Client: The target is an ATPase from Actinomycetes: MSTTKRYVVTRRIHAAPQDVFRVLADPARHKDTEPGDWVRDAIDPQPITDTGQIFAINMFLEQAGGHYVMHNRVTEYDEDRTIAWEPGLLDDAGNHSPGGWFWRYDLQPDGDATAVTLTYDWTDTPQSFADQIGGMPPFPEQFIAESLATLDRAVR

The starting minibinder is: ESVLDEFIEAFEEDDFTEFLSYLKNNNKSAYRQVVNYIKRYAGSDDLSEDELAEILKEIFQENPSAAHYLLFGSF

Folding the sequences together gives this model.
């Protein structure tokens, strides 16, 4: 019996932690860190340097009607060790409204490489919303593994 | 009050009129994204607010996961 509402995948990436972190902390690089063509150019990207920053990414998904914009609010920032953000919507007043899921990267040095753990967690997504949309997440755990493989290629 | 809470209420009531009004008044970017999607689905630029709400209901009945992508995305 499992009550876990998260995927957790680890990959050993042959790059130093600071090189991996630099890519993750740069929204302009995020289009190169995910498989497919879903994540596109960042809007007016600035380096991530602290929690509370919001960065916007152009997205494309045919079943979403094509183009849309995702606003990510940084929730964890520990240079070279941890970075996390929660997707959501930015309202007219500038308030960020998340859906209750987040992405989190944890970096552990492993010799001349890095063990990178990616967590996708939807524990705080209201169950009624998840049920209304046919379940969370909209992708299998294998997508998370492919995301890490893509990051591996982007940092090398 | 959040966009997520408004969506949950609209879905439970099977009526998206108030949801669209909430977006129009509080989140014009999301409103525009949703309305553009509805217009593409319907093949028309000339839709009343009542027509927008009824078509949005049809979209979510046919493809519930569309709400996830239109409002929040998975990335």
């Amino acid at each position: 019996m499992s009550t876990t509402k998260r995927y957790v995948v680890t990959r050993r990436i042959h790059a130093a932690p600071q090189d991996v972190f630099r890519v993750l902390a740069d929204p302009a690089r995020h289009k190169d860190t995910e498989p497919g063509d879903w994540v596109r150019d960042a809007i007016d990207p600035q380096p991530i340097t602290d929690t509370g920053q919001i960065f916007a990414i152009n997205m494309f998904l045919e079943q979403a009607g094509g183009h849309y914009v995702m606003h990510n609010r940084v929730t964890e920032y520990d240079e070279d060790r941890t970075i996390a953000w929660e997707p959501g919507l930015l309202d007219d007043a500038g308030n960020h409204s998340p859906g209750g899921w987040f992405w989190r990267y944890d970096l552990q040095p492993d010799g001349d490489a890095t063990a990178v753990t990616l967590t996708y967690d939807w524990t705080d997504t209201p169950q009624s919303f998840a049920d209304q949309i046919g379940g969370m997440p909209p992708f299998p755990e294998q997508f998370i593994a492919e995301s890490l493989a893509t990051l591996d290629r982007a940092v090398r | 009050e959040s966009v997520l809470d408004e969506f949950i209420e609209a879905f439970e009531e099977d009526d998206f009129t108030e949801f669209l009004s909430y977006l129009k008044n509080n989140n014009k970017s999301a409103y525009r994204q949703v309305v553009n999607y509805i217009k593409r689905y319907a093949g028309s630029d000339d839709l009343s607010e009542d027509e927008l709400a009824e078509i949005l209901k049809e979209i979510f009945q046919e493809n519930p996961s569309a709400a996830h992508y239109l409002l929040f995305g998975s990335f």

Consultant: Every structure and outcome here is computed, with no laboratory measurement behind it.

Client: What does Ala66Arg do in the binder's fifth helix?

Consultant: It is predicted to be neutral. Alanine has no steady contact and arginine only grazes target Gln63, so the starting design remains the reference.

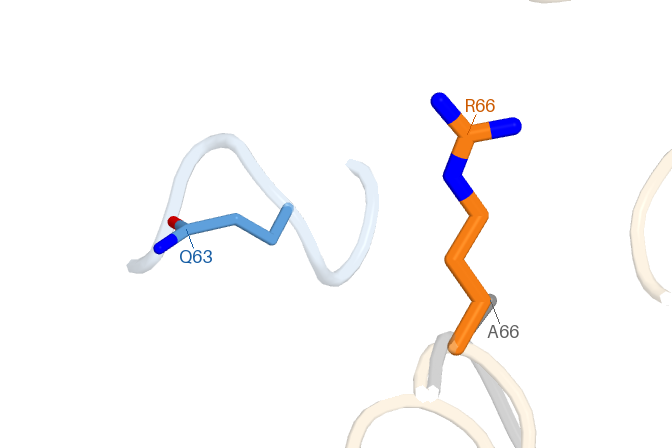
Ala66Arg beside Gln63, with the old side chain gray, the new one orange and target residues blue. These views use one predicted model apiece and draw its polar contacts as dashes; some don't hold up in repeat predictions, and the text doesn't count them.

Client: And Ser74Asp, in the C-terminal tail?

Consultant: The modelled interaction gets stronger, making this the reference. Serine rests against target Trp38, whereas aspartate hydrogen-bonds to target Trp103 and Tyr120. A carboxylate probably suits the donor groups on those rings.

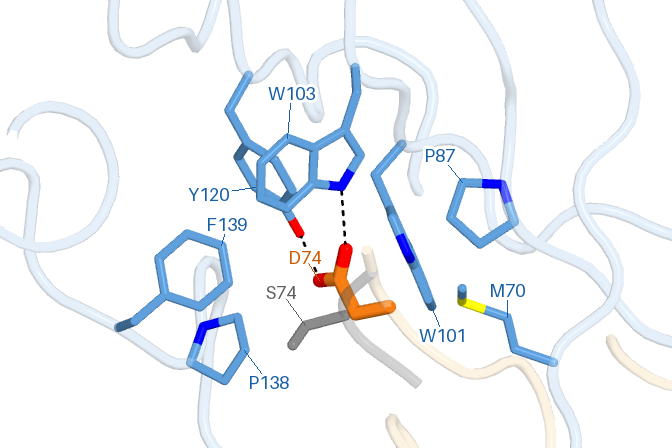
Ser74Asp with target Trp101, Trp103 and Tyr120.

Client: What about Asn26Leu, in the second helix?

Consultant: Predicted binding is essentially unchanged, so Asn26 stays. Both residues bond to target Asp92 backbone to backbone, which needs no particular side chain.

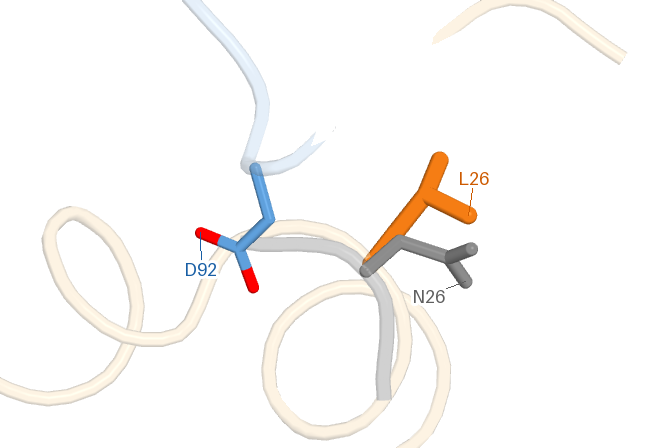
Asn26Leu beside target Asp92.

Client: How does Phe75Arg fare at the C-terminus?

Consultant: It is a better predicted binder and becomes the reference. Phenylalanine lies against target Glu34, Val39 and Trp103, among others. Arginine keeps those contacts, adding a salt bridge to Glu34 and hydrogen bonds to target Thr33 and Tyr105. Its long stem and charged tip seem to match a partly greasy, partly polar pocket.

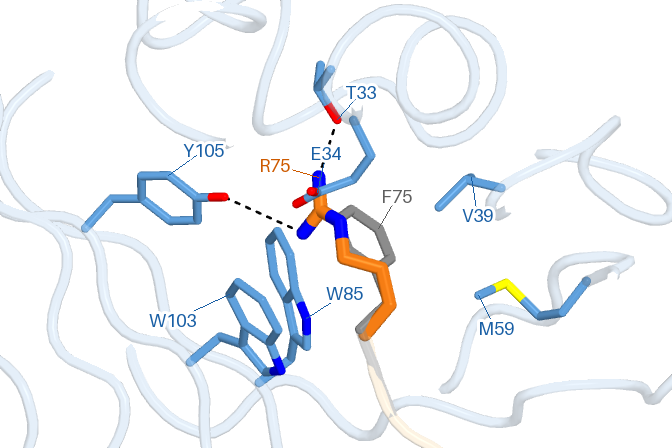
Phe75Arg with target Thr33, Glu34, Trp103 and Tyr105.

Client: This round combines Asn27Ser + Tyr37Phe + Ser65Lys. What happens?

Consultant: Together they are predicted to improve binding, and all three enter the reference. In the loop, Ser27 keeps asparagine's contacts with target Leu90 and Asp91 but loses a backbone bond to Asp92. Phe37, like tyrosine, sits against target Ala64 and Gly65, while Lys65 brushes a little more surface than serine. The contacts don't explain the gain, and no single substitution can be credited.

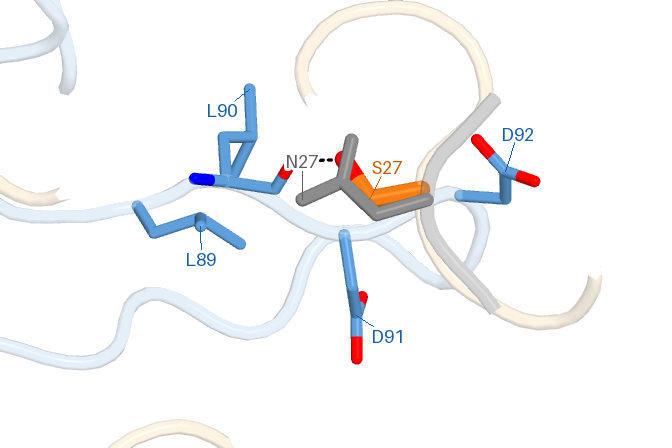
Asn27Ser with target Leu90, Asp91 and Asp92.

Client: And Phe11Gln + Ser27Thr + Asp74Glu?

Consultant: That is a far poorer predicted binder, so none is kept. Gln11 still touches target Gln132, Thr27 loses the bond to target Leu90's backbone, and the longer Glu74 spreads onto target Trp38, Pro138 and Phe139. This round cannot apportion the blame.

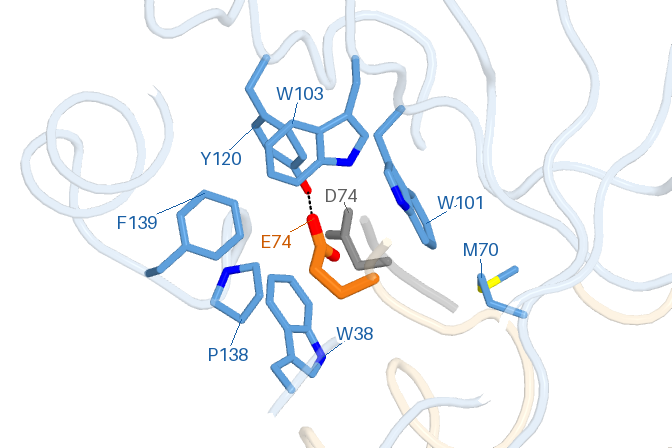
Asp74Glu with target Trp38, Trp103, Tyr120 and Phe139.

Client: What about His68Tyr, in the fifth helix?

Consultant: It is predicted to impair binding, and histidine stays. Tyrosine keeps the contacts with target Trp101, Ile133, Met136 and Pro138 and adds a hydrogen bond to Tyr120. However, binder Arg75 loses its backbone bond to target Asn72, so the larger ring may disturb the tail.

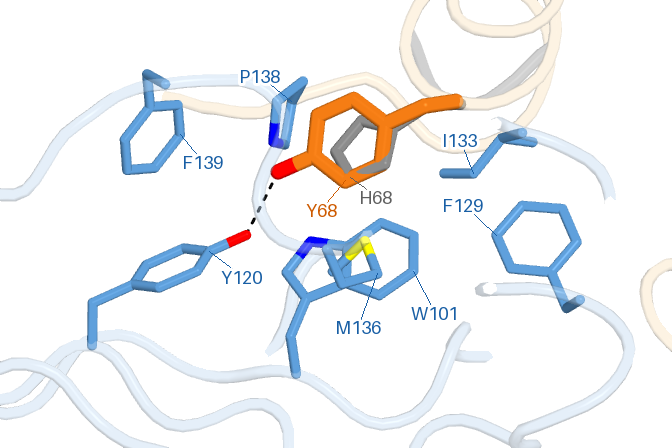
His68Tyr with target Trp101, Tyr120, Met136 and Pro138.

Client: What does Lys65Ala do?

Consultant: The predicted effect is neutral, and lysine stays. Both residues merely skim target Gln63 and Ile133, suggesting that lysine contributes little by itself.

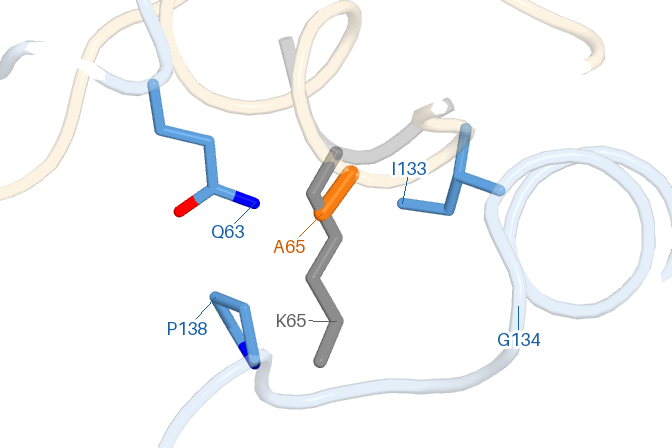
Lys65Ala near target Gln63, Ile133 and Pro138.

Client: How about Leu4Pro + Asn25Gln + Arg75Ala?

Consultant: The modelled interaction gets weaker, so the reference stands. Pro4 trades leucine's contacts with target Pro126 and Phe129 for Ser97, and proline can distort a helix. Gln25, like asparagine, hardly reaches target Asp92. Ala75 loses arginine's salt bridge and side-chain hydrogen bonds. Either end of the binder could be responsible.

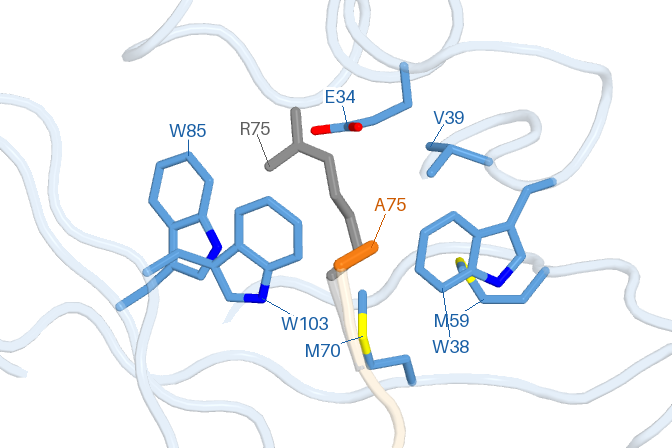
Arg75Ala with target Glu34, Trp38, Met59 and Met70.

Client: And Leu71Arg, in the fifth helix?

Consultant: It is predicted to be strongly deleterious and is dropped. Leucine only grazes target Leu89, and arginine Met70, so direct contacts explain little. A charge here may upset the binder's own packing.

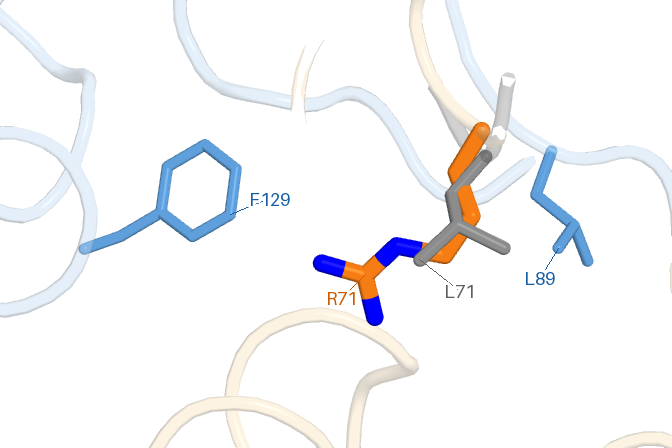
Leu71Arg near target Leu89 and Phe129.

Client: What happens with Ile8Tyr, in the first helix?

Consultant: Expect a much weaker binder, so isoleucine stays. It nestles against target Phe129 and Gln132, whereas tyrosine contacts Ser128 instead. The ring is probably too bulky for that spot.

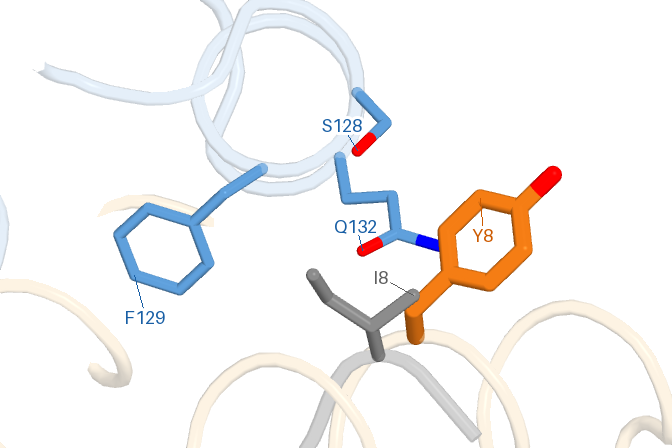
Ile8Tyr with target Ser128, Phe129 and Gln132.

Client: And Asp74Asn?

Consultant: The modelled interaction gets much weaker, and aspartate stays. Asparagine keeps the hydrogen bond to target Tyr120 but loses the one to Trp103. Since the two side chains are similar in size, the charge or the second acceptor oxygen likely matters.

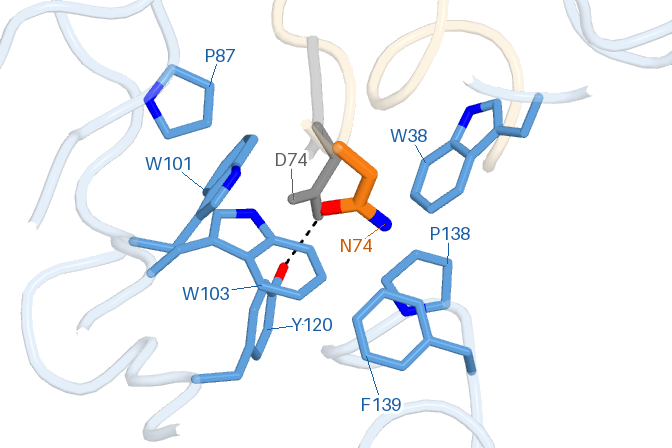
Asp74Asn with target Trp38, Trp103 and Tyr120.

Client: What about Asp74Glu alone?

Consultant: It is a poorer predicted binder and is not kept. Glutamate bonds to target Trp103 and Tyr120 as aspartate does, and to Trp101 too, but binder Phe72 loses contact with target Pro98 and Gly99. The extra length may displace its neighbors, so charge alone seems insufficient.

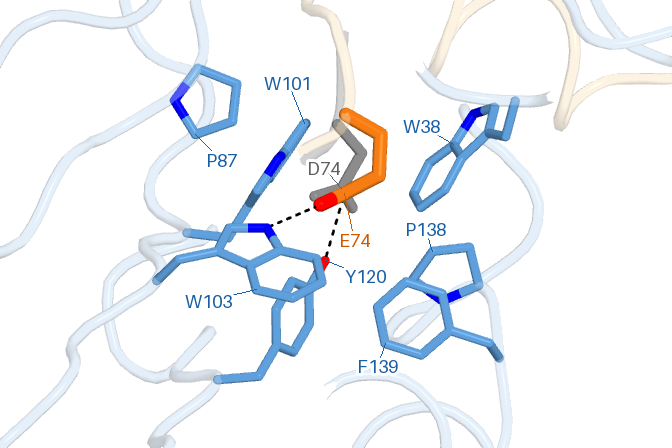
Asp74Glu with target Trp101, Trp103 and Tyr120.

Client: How does Lys28Arg fare in the third helix?

Consultant: It makes no real difference to predicted binding, so lysine stays. Arginine keeps the packing and backbone bond to target Asp92 without the salt bridge, suggesting that bridge is dispensable.

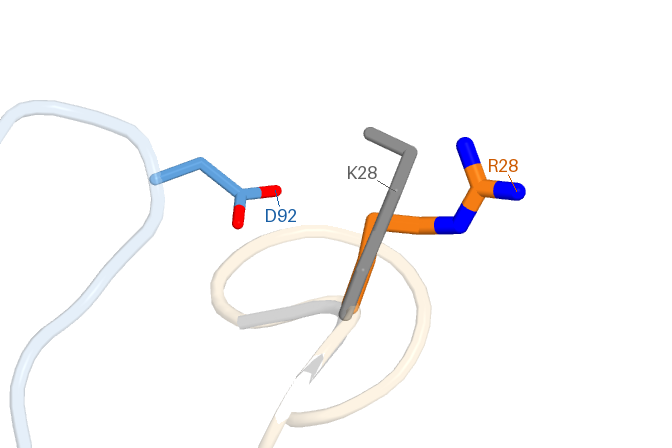
Lys28Arg beside target Asp92.

Client: And Leu23Phe + Pro64Ala + Phe72Leu?

Consultant: The set is predicted to impair binding and is discarded. Phe23 gains firmer contact with target Leu89, while Ala64 keeps Ile133 but loses Gly134. Leu72 gives up target Pro98, Gly99 and Phe129 and the backbone bond to Gly88. That loss is a plausible cause, though it isn't isolated.

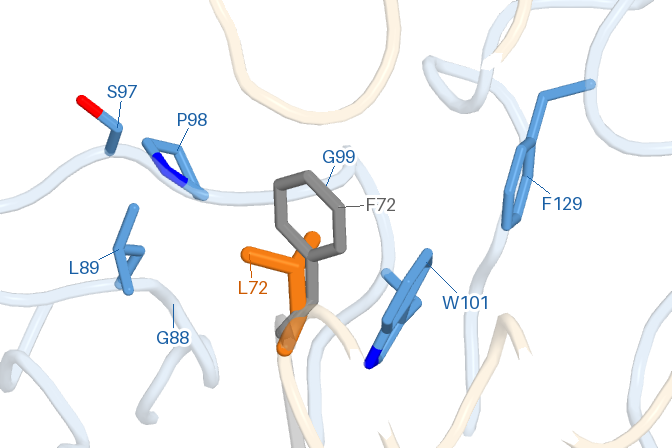
Phe72Leu with target Gly88, Pro98, Trp101 and Phe129.

Client: What does Leu4Met do in the first helix?

Consultant: It is predicted to be beneficial and becomes the reference. Methionine retains leucine's contacts with target Pro126 and Phe129 and also reaches Gly99. A longer, flexible nonpolar chain may settle better on this patch.

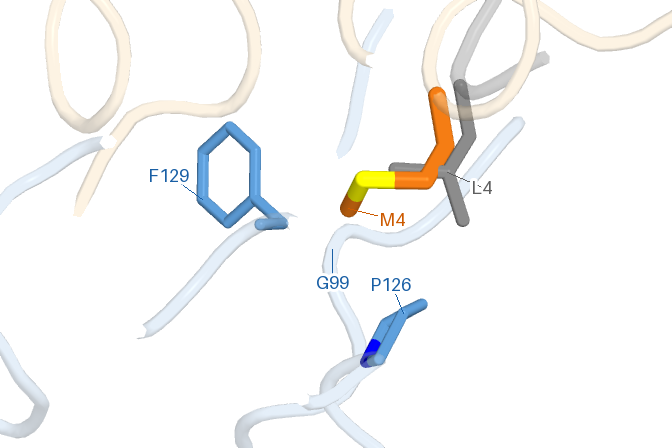
Leu4Met with target Gly99, Pro126 and Phe129.

Client: And Asn63Gly, in the loop before the fifth helix?

Consultant: It is expected to be a weaker binder, so asparagine stays. Its hydrogen bond to the backbone of target Gln63 disappears, and glycine may also loosen the loop.

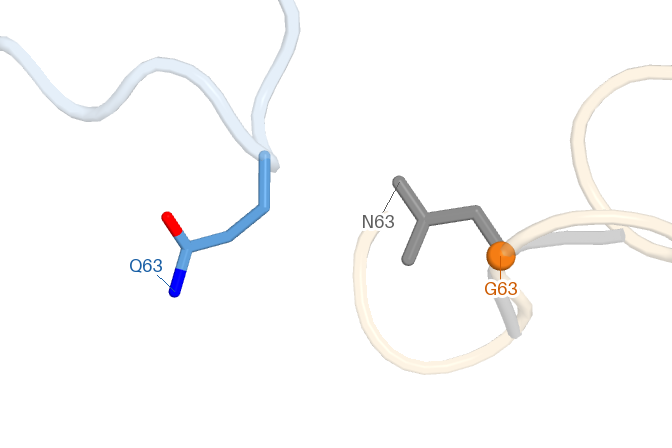
Asn63Gly beside target Gln63.

Client: What about Phe72Asn?

Consultant: Predicted binding weakens, and phenylalanine stays. Asparagine keeps the backbone bond to target Gly88 and adds a bond to Gly99's backbone, but loses Pro98 and Phe129. Like leucine, it apparently cannot cover what the ring does.

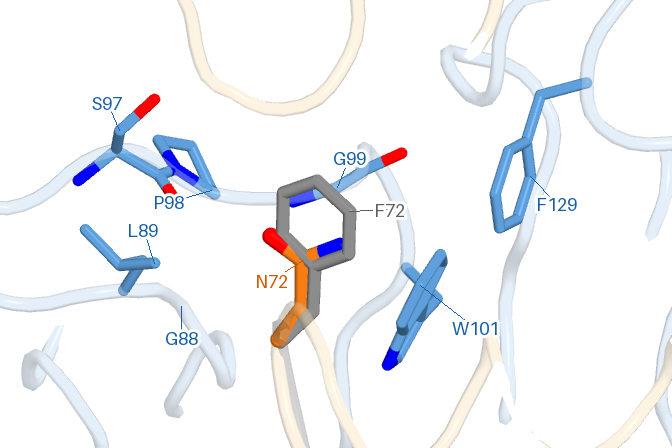
Phe72Asn with target Gly88, Pro98, Gly99 and Phe129.

Client: Which design comes out best?

Consultant: The one carrying Leu4Met + Asn27Ser + Tyr37Phe + Ser65Lys + Ser74Asp + Phe75Arg, a far better predicted binder than the start: ESVMDEFIEAFEEDDFTEFLSYLKNNSKSAYRQVVNFIKRYAGSDDLSEDELAEILKEIFQENPKAAHYLLFGDR

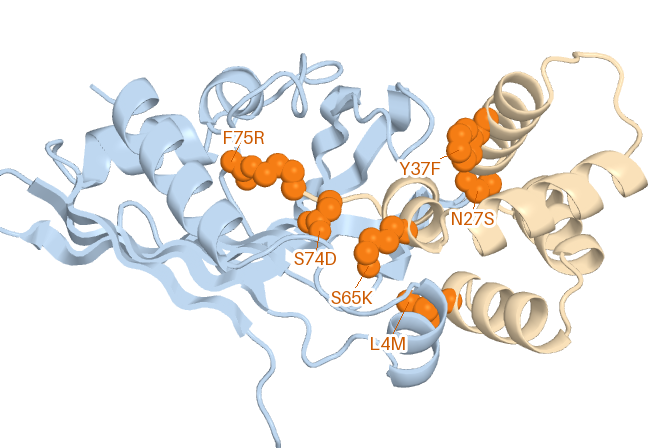
The final complex, with the target pale blue, the binder pale orange and changed side chains as orange spheres.

Client: So what does this target want from a binder?

Consultant: The predictions favor a tail anchored by two charges: a short carboxylate at binder position 74 for target Trp103 and Tyr120, and arginine at 75 for target Glu34, Thr33 and Tyr105. Around target Phe129 they favor nonpolar packing from binder Met4, Ile8 and Phe72. They also favor keeping the binder's His68, Leu71 and hydrogen-bonding Asn63, while its positions 26, 28, 65 and 66 tolerate the alternatives tried.

They disfavor tyrosine at 8 or 68, arginine at 71, glycine at 63, asparagine at 72, and an amide or longer acid at 74. Fit appears to matter more than extra hydrogen bonds, since Tyr68, Asn72 and Glu74 each add one yet weaken predicted binding.